# Minibinder variants against a Bacillaceae GNAT family N-acetyltransferase

The starting design is a 72-residue minibinder that rests two helices and their connecting loop against a GNAT family N-acetyltransferase from Bacillaceae. All structures and binding outcomes here are computed, not measured.

Target sequence: MTVAIRPVEIRDAAALHRIYIQEDVLPYMVFLPSMRPEAVENRLRNLGPQEYEFVAELDGKVAGFIGMSQGQGRRSHRGDLFIGVDSARHGSGIGSALLTKMLDLADNWLMLERIELGVLATNPKAKALYERFGFVEEGVRRGSLKADGSFVDEIMMARLRPGGLLTR

Starting design: MLTRLERSQASIEFVKVYVKNSPNGDPPTDAELDAFAKAVDDGVPEAQRLYEGLREHGSSGTDELFEAYRRQ

This is the structural model for those sequences.
Amino acid sequence: MTVAIRPVEIRDAAALHRIYIQEDVLPYMVFLPSMRPEAVENRLRNLGPQEYEFVAELDGKVAGFIGMSQGQGRRSHRGDLFIGVDSARHGSGIGSALLTKMLDLADNWLMLERIELGVLATNPKAKALYERFGFVEEGVRRGSLKADGSFVDEIMMARLRPGGLLTR
Amino acid sequence: MLTRLERSQASIEFVKVYVKNSPNGDPPTDAELDAFAKAVDDGVPEAQRLYEGLREHGSSGTDELFEAYRRQ
């Protein structure tokens, strides 16, 4: 298999939508099952200069994505991160490769001091992935999202730039 | 045992050296990444040497250390 990480392109919208709505992916995203492919295309067309997104290709087909939004003003040293992987490829290292690429951008090009994310309490595999990359739990947003007729807690996690100004 | 900061950099650099030494650029599986972290924590000499090389120099110049770890 050939794995490549590259910047997202508008043409990826259909493949990203297919991943978003997968039964084993959608419950861990903030999207609704009714999300239309056109909404994905519109999002990609409107990415701002402080929004960064890569896709992972496996044999030329999109198998995962990672995005980060850089904060503004007094928060400009921070990034807010999200990631998703085709359910058929969970555990294969696609998530680790995507994180490696994005954290390299954050640490060495943007020189961000803090990266944050929320992970649903019902998603221990994602939490384990983040822990491997130095993310640490900072708290819980109780009842943060609606899901499947109920509410789920969101675990707040953050990573400080290695060797950066906030390292402790 | 690895600190939070040590784990962050080690994971990134391990993925880089792993991909560099894969015929198709394949990343390590989650299990392989976990195995490396465990081997370092357990005191496996090749894993500790690779970890120390990755921490000090990144993935550059650690190919021999990586190969020694893989032969374990």

On the binder's first helix, Ser8 and Ser11 supply hydrogen bonds, Ile12 and Val15 lie against the target's helices, and Lys16 pairs with target Asp104. Pro27 contacts the target from the loop, while Asp30, Leu33 and Asp34 of the second helix gather around target Arg132.

Trial 1. Arg4→Met is predicted to leave the binder neither more nor less potent at binding the target. Near the start of the first helix, arginine touches target Gly134 and Val136, while methionine touches Glu131 and Val136. The positive charge appears dispensable, but the edit is not kept.

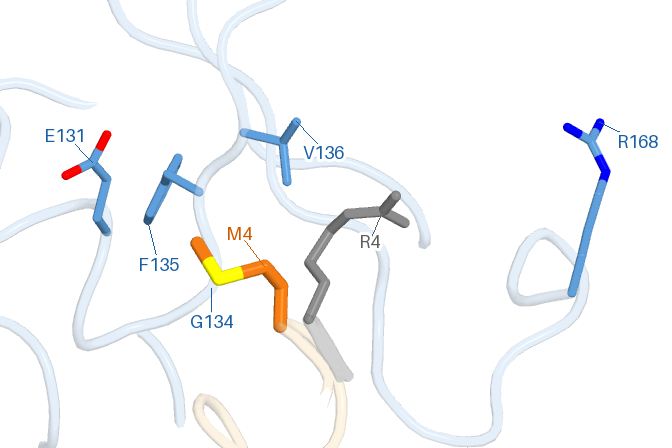
Arg4→Met near target Glu131, Gly134 and Val136, with the old side chain gray, the new one orange and target residues blue. Throughout, dashed lines are the polar contacts of just the one model drawn; the text counts only contacts that most of the models share.

Trial 2. With Pro27→Glu, computed binding comes out far weaker than for the best design so far. The loop proline nestles against target Val3, Gly93 and Ala97, a largely nonpolar patch that probably suits a carboxylate poorly. The variant cannot be placed reliably, and proline stays.

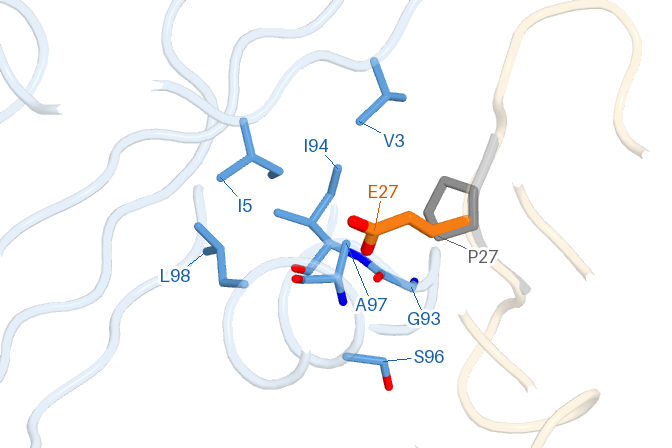
Pro27→Glu, laid onto the earlier design's pose, near target Val3, Gly93 and Ala97.

Trial 3. Ser8→Thr likely makes a poorer binder than the best design so far. From the first helix, serine hydrogen-bonds to target Arg159 and the backbone of Phe133. An extra methyl group may crowd this site, though the variant's placement is too uncertain to tell. Serine is retained.

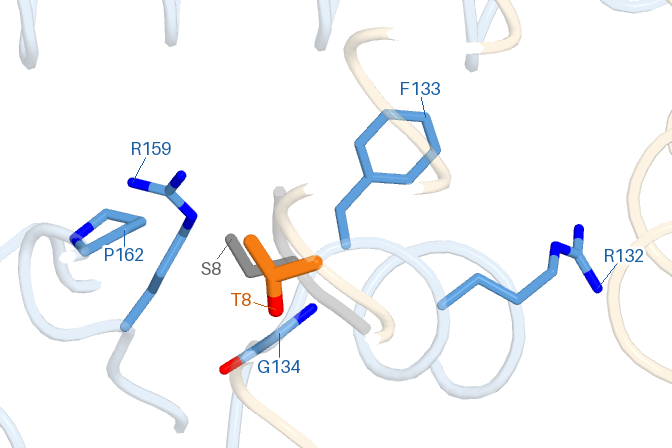
Ser8→Thr near target Phe133 and Arg159.

Trial 4. The predicted effect of Arg4→Pro is strongly favorable for binding. Proline touches target Gly134 and Val136 just as arginine does, so the contacts do not explain the gain. Its ring may steady the first turn of the helix in a way that flexible arginine and methionine cannot. The edit is carried forward.

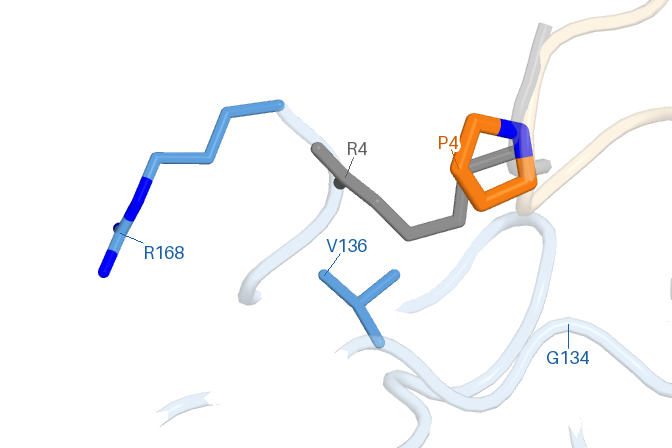
Arg4→Pro near target Gly134 and Val136.

Trial 5. When Leu5→Gln is applied, binding is expected to strengthen. This first-helix position exchanges contact with target Leu160 for Pro162 while keeping Thr167, and binder Ser8 now also rests against target Phe133. A polar amide may suit these target loop residues if the spot is partly exposed to water. The edit is kept.

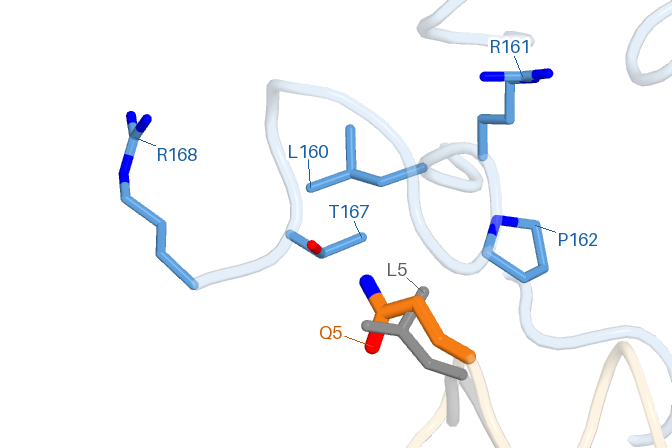
Leu5→Gln near target Leu160, Pro162 and Thr167.

Trial 6. The modelled effect of Pro27→Ser on binding, judged against the best design so far, is a large reduction. Serine only grazes target Val3, Gly93 and Ala97, which proline covers. Binder Thr29 loses target Ser92, although binder Asn24 gains a backbone hydrogen bond to target Thr2. As with glutamate, the loss suggests that proline's nonpolar surface or rigidity matters, and Pro27 remains.

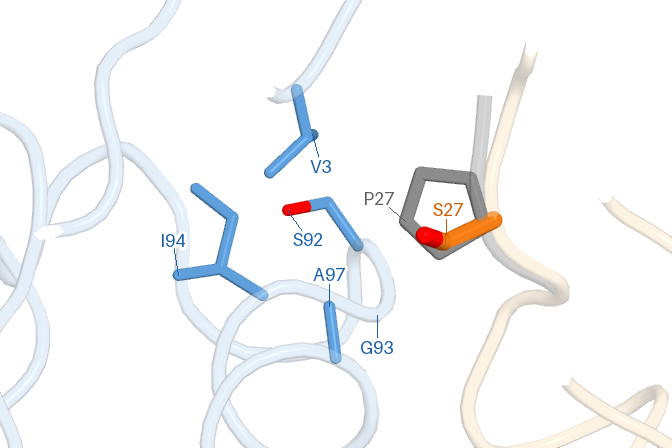
Pro27→Ser near target Val3, Ser92, Gly93 and Ala97.

Trial 7. Ser8→Asp renders the binder far less potent in predicted binding. Aspartate forms a salt bridge with target Arg159 and touches Phe133 and Gly134, but gives up the hydrogen bond to the Phe133 backbone. Binder Gln5 also loses target Pro162, and binder Lys16 loses its salt bridge to target Asp104. The new charge pair apparently cannot replace a small, well-fitted hydroxyl, and the edit is dropped.

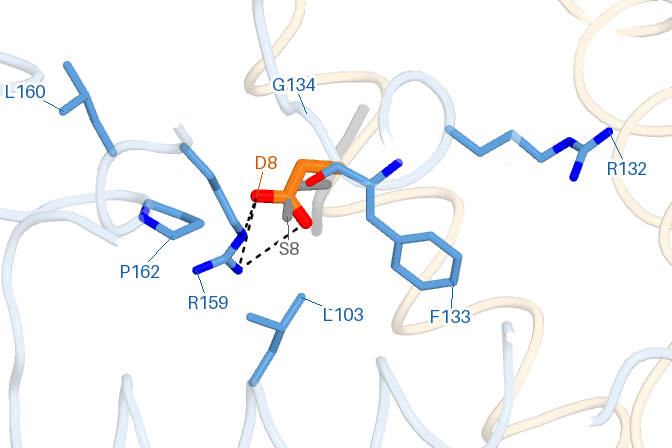
Ser8→Asp near target Phe133, Gly134 and Arg159.

Trial 8. With Asn24→Leu, modelled binding comes out far weaker than for the best design so far. The loop asparagine only brushes target Met1, Thr2 and Val3, whereas leucine settles against Met1. These contacts do not account for the loss. Asparagine stays.

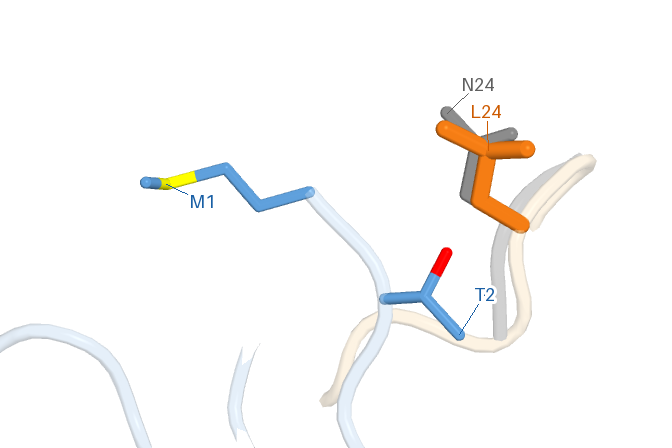
Asn24→Leu near target Met1 and Thr2.

Trial 9. Ile12→Tyr likely gives a much poorer binder than the best design so far. Isoleucine, midway along the first helix, lies against target Leu103 and Phe133. Tyrosine instead reaches target Asp104, hydrogen-bonding to it and Asn108. Binder Lys16 loses its salt bridge, and binder Ser8 its packing against target Phe133. The ring seems too bulky for the hydrophobic site, and the edit is discarded.

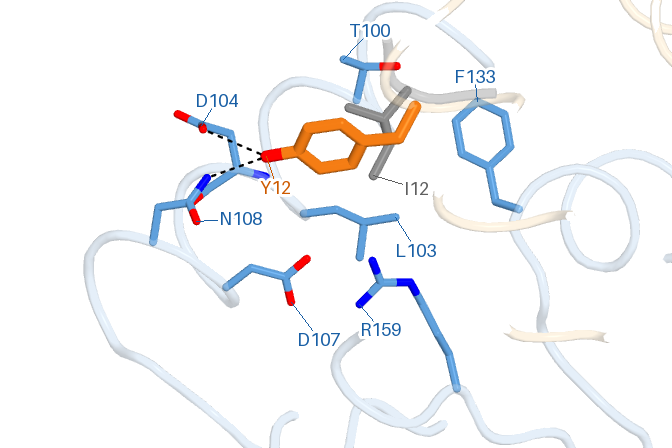
Ile12→Tyr near target Leu103, Asp104, Asn108 and Phe133.

Trial 10. The computed effect of Asp26→Trp is neutral for binding. In the loop, aspartate touches only target Met1. Tryptophan adds target Val3, Leu58 and a hydrogen bond to the Met1 backbone, while binder Asn24 gains a backbone-to-backbone hydrogen bond with target Val3. The broader contact brings no evident benefit, and the edit is not adopted.

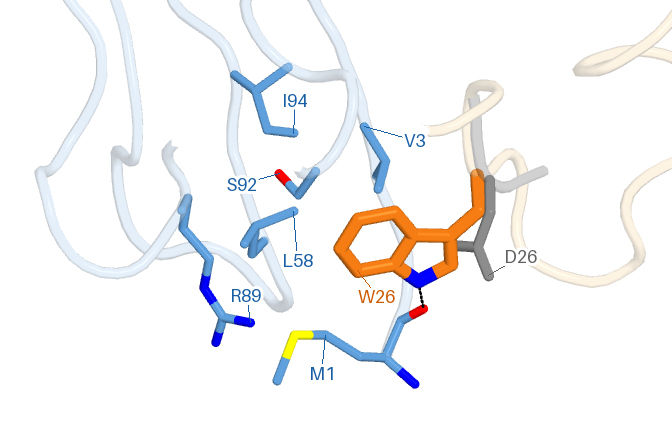
Asp26→Trp near target Met1, Val3 and Leu58.

Trial 11. When Asp26→Glu is applied, binding is predicted to strengthen. Glutamate merely skims target Met1 and Val3, and the backbone hydrogen bond between binder Asn24 and target Val3 appears again. Tryptophan brings that bond without a gain, so the bond alone does not explain this result. Glu26 is carried forward.

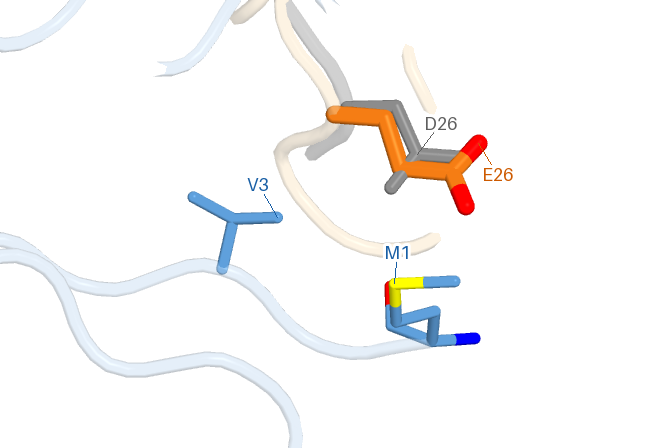
Asp26→Glu near target Met1 and Val3.

Trial 12. The predicted effect of Ile12→His on binding, judged against the best design so far, is a reduction. Histidine lies against target Thr100 and Asp104 in place of Leu103 and Phe133. Like tyrosine, it leaves the hydrophobic pair, which suggests that a compact aliphatic side chain fits better. Ile12 is retained.

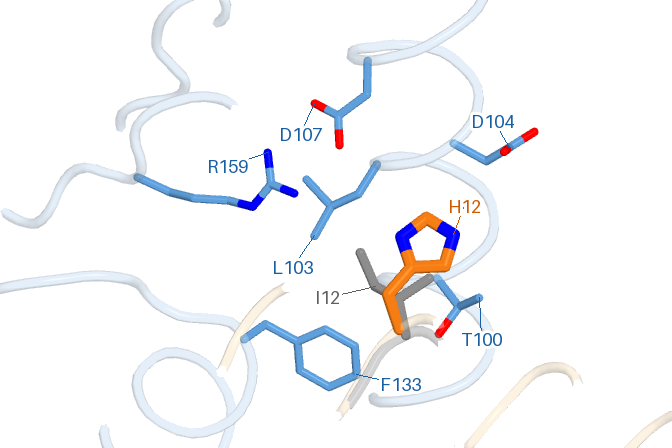
Ile12→His near target Thr100, Leu103, Asp104 and Phe133.

Trial 13. Leu33→Arg is expected to render the binder far less potent at binding the target. From the second helix, leucine presses against target Arg132 and Phe133. Arginine would plausibly spoil that nonpolar contact and bring two positive charges together, but the variant has no dependable pose to confirm this. Leucine stays.

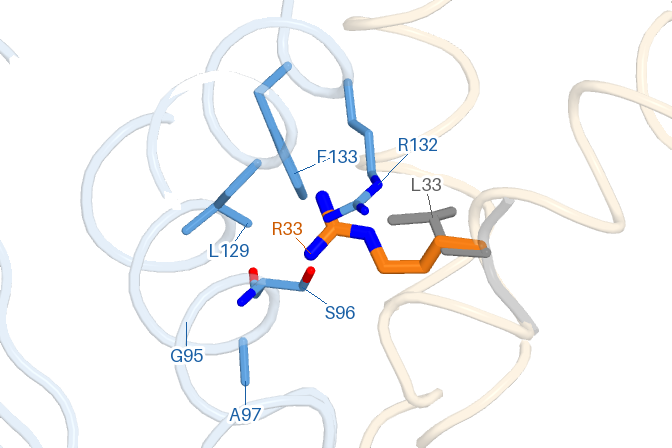
Leu33→Arg, laid onto the earlier design's pose, near target Arg132 and Phe133.

Trial 14. With Ala37→Leu, computed binding comes out stronger than for the best design so far. Alanine, one turn further along the second helix, makes no consistent contact with the target. Leucine reaches target Arg132, probably covering the nonpolar part of its side chain. The edit is kept.

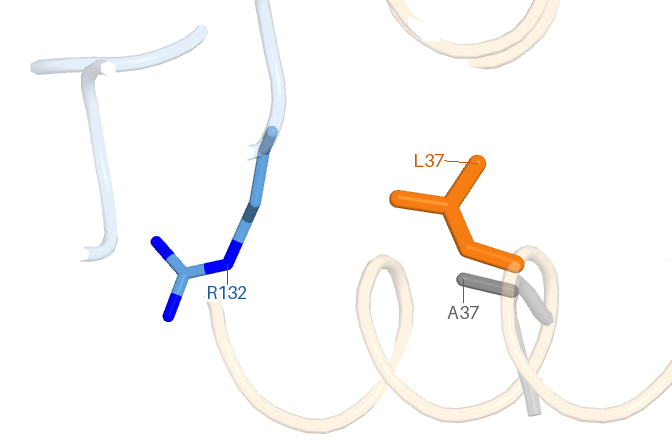
Ala37→Leu near target Arg132.

Trial 15. Asn24→Trp gives a binder predicted to be on par with the best design so far. Both residues touch target Met1 and make the backbone hydrogen bond with target Val3, an interaction that may depend little on the side chain. Asparagine remains.

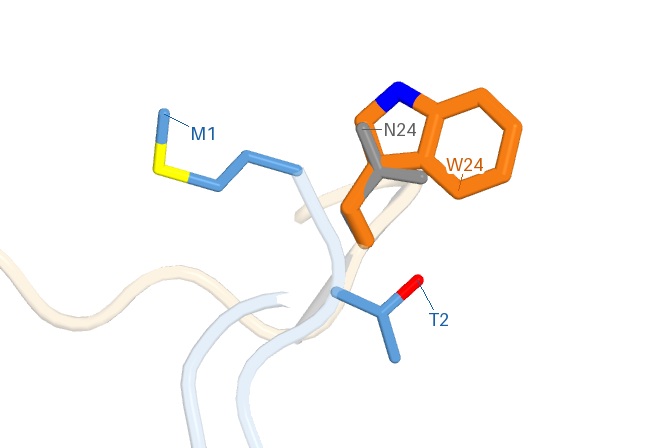
Asn24→Trp near target Met1 and Thr2.

Trial 16. The modelled effect of Asn24→Glu on binding, judged against the best design so far, is neutral. Glutamate keeps asparagine's contacts and adds a hydrogen bond to the backbone of target Met1, but the nearby negative charge of target Asp59 may offset it. The edit is not kept.

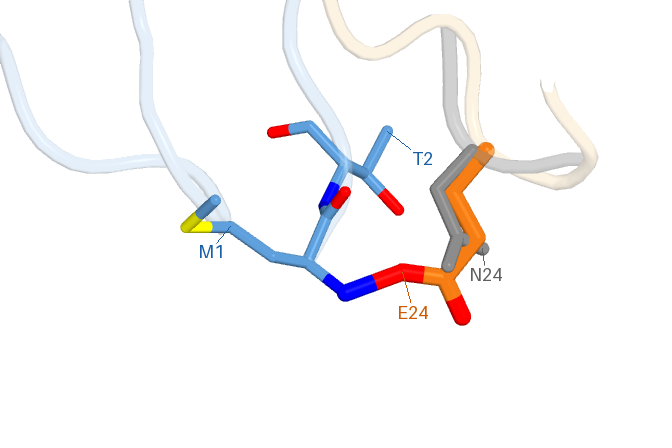
Asn24→Glu near target Met1 and Thr2.

The best design overall combines Arg4→Pro, Leu5→Gln, Asp26→Glu and Ala37→Leu. It is predicted to bind far better than the starting design, with a confidently modelled interface.

Final design: MLTPQERSQASIEFVKVYVKNSPNGEPPTDAELDAFLKAVDDGVPEAQRLYEGLREHGSSGTDELFEAYRRQ

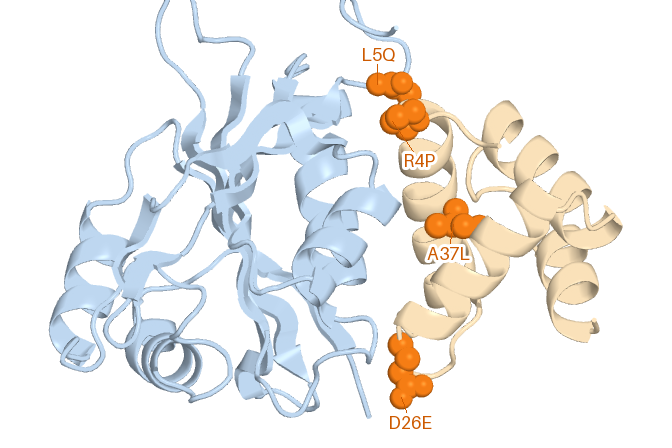
The final complex, with the target pale blue, the binder pale orange and side chains that differ from the start as orange spheres.

The predictions favor a binder anchored at four positions: a small hydroxyl at Ser8 for target Arg159 and the Phe133 backbone, an aliphatic Ile12 against target Leu103 and Phe133, Pro27 on the patch around target Ala97, and a nonpolar Leu33 beside target Arg132 and Phe133. Salt bridges flank these anchors, from binder Lys16 to target Asp104 and from binder Asp30 and Asp34 to target Arg132, though no trial edits those residues.

Around this core, the predictions favor proline at binder position 4, glutamine at 5, glutamate at 26 and leucine at 37. Position 24 accepts tryptophan or glutamate with its backbone bond in place, while leucine, tried without that bond, fares badly. The predictions disfavor larger side chains at 8, aromatic rings at 12, polar replacements at 27 and positive charge at 33, even where such an edit adds a hydrogen bond or salt bridge.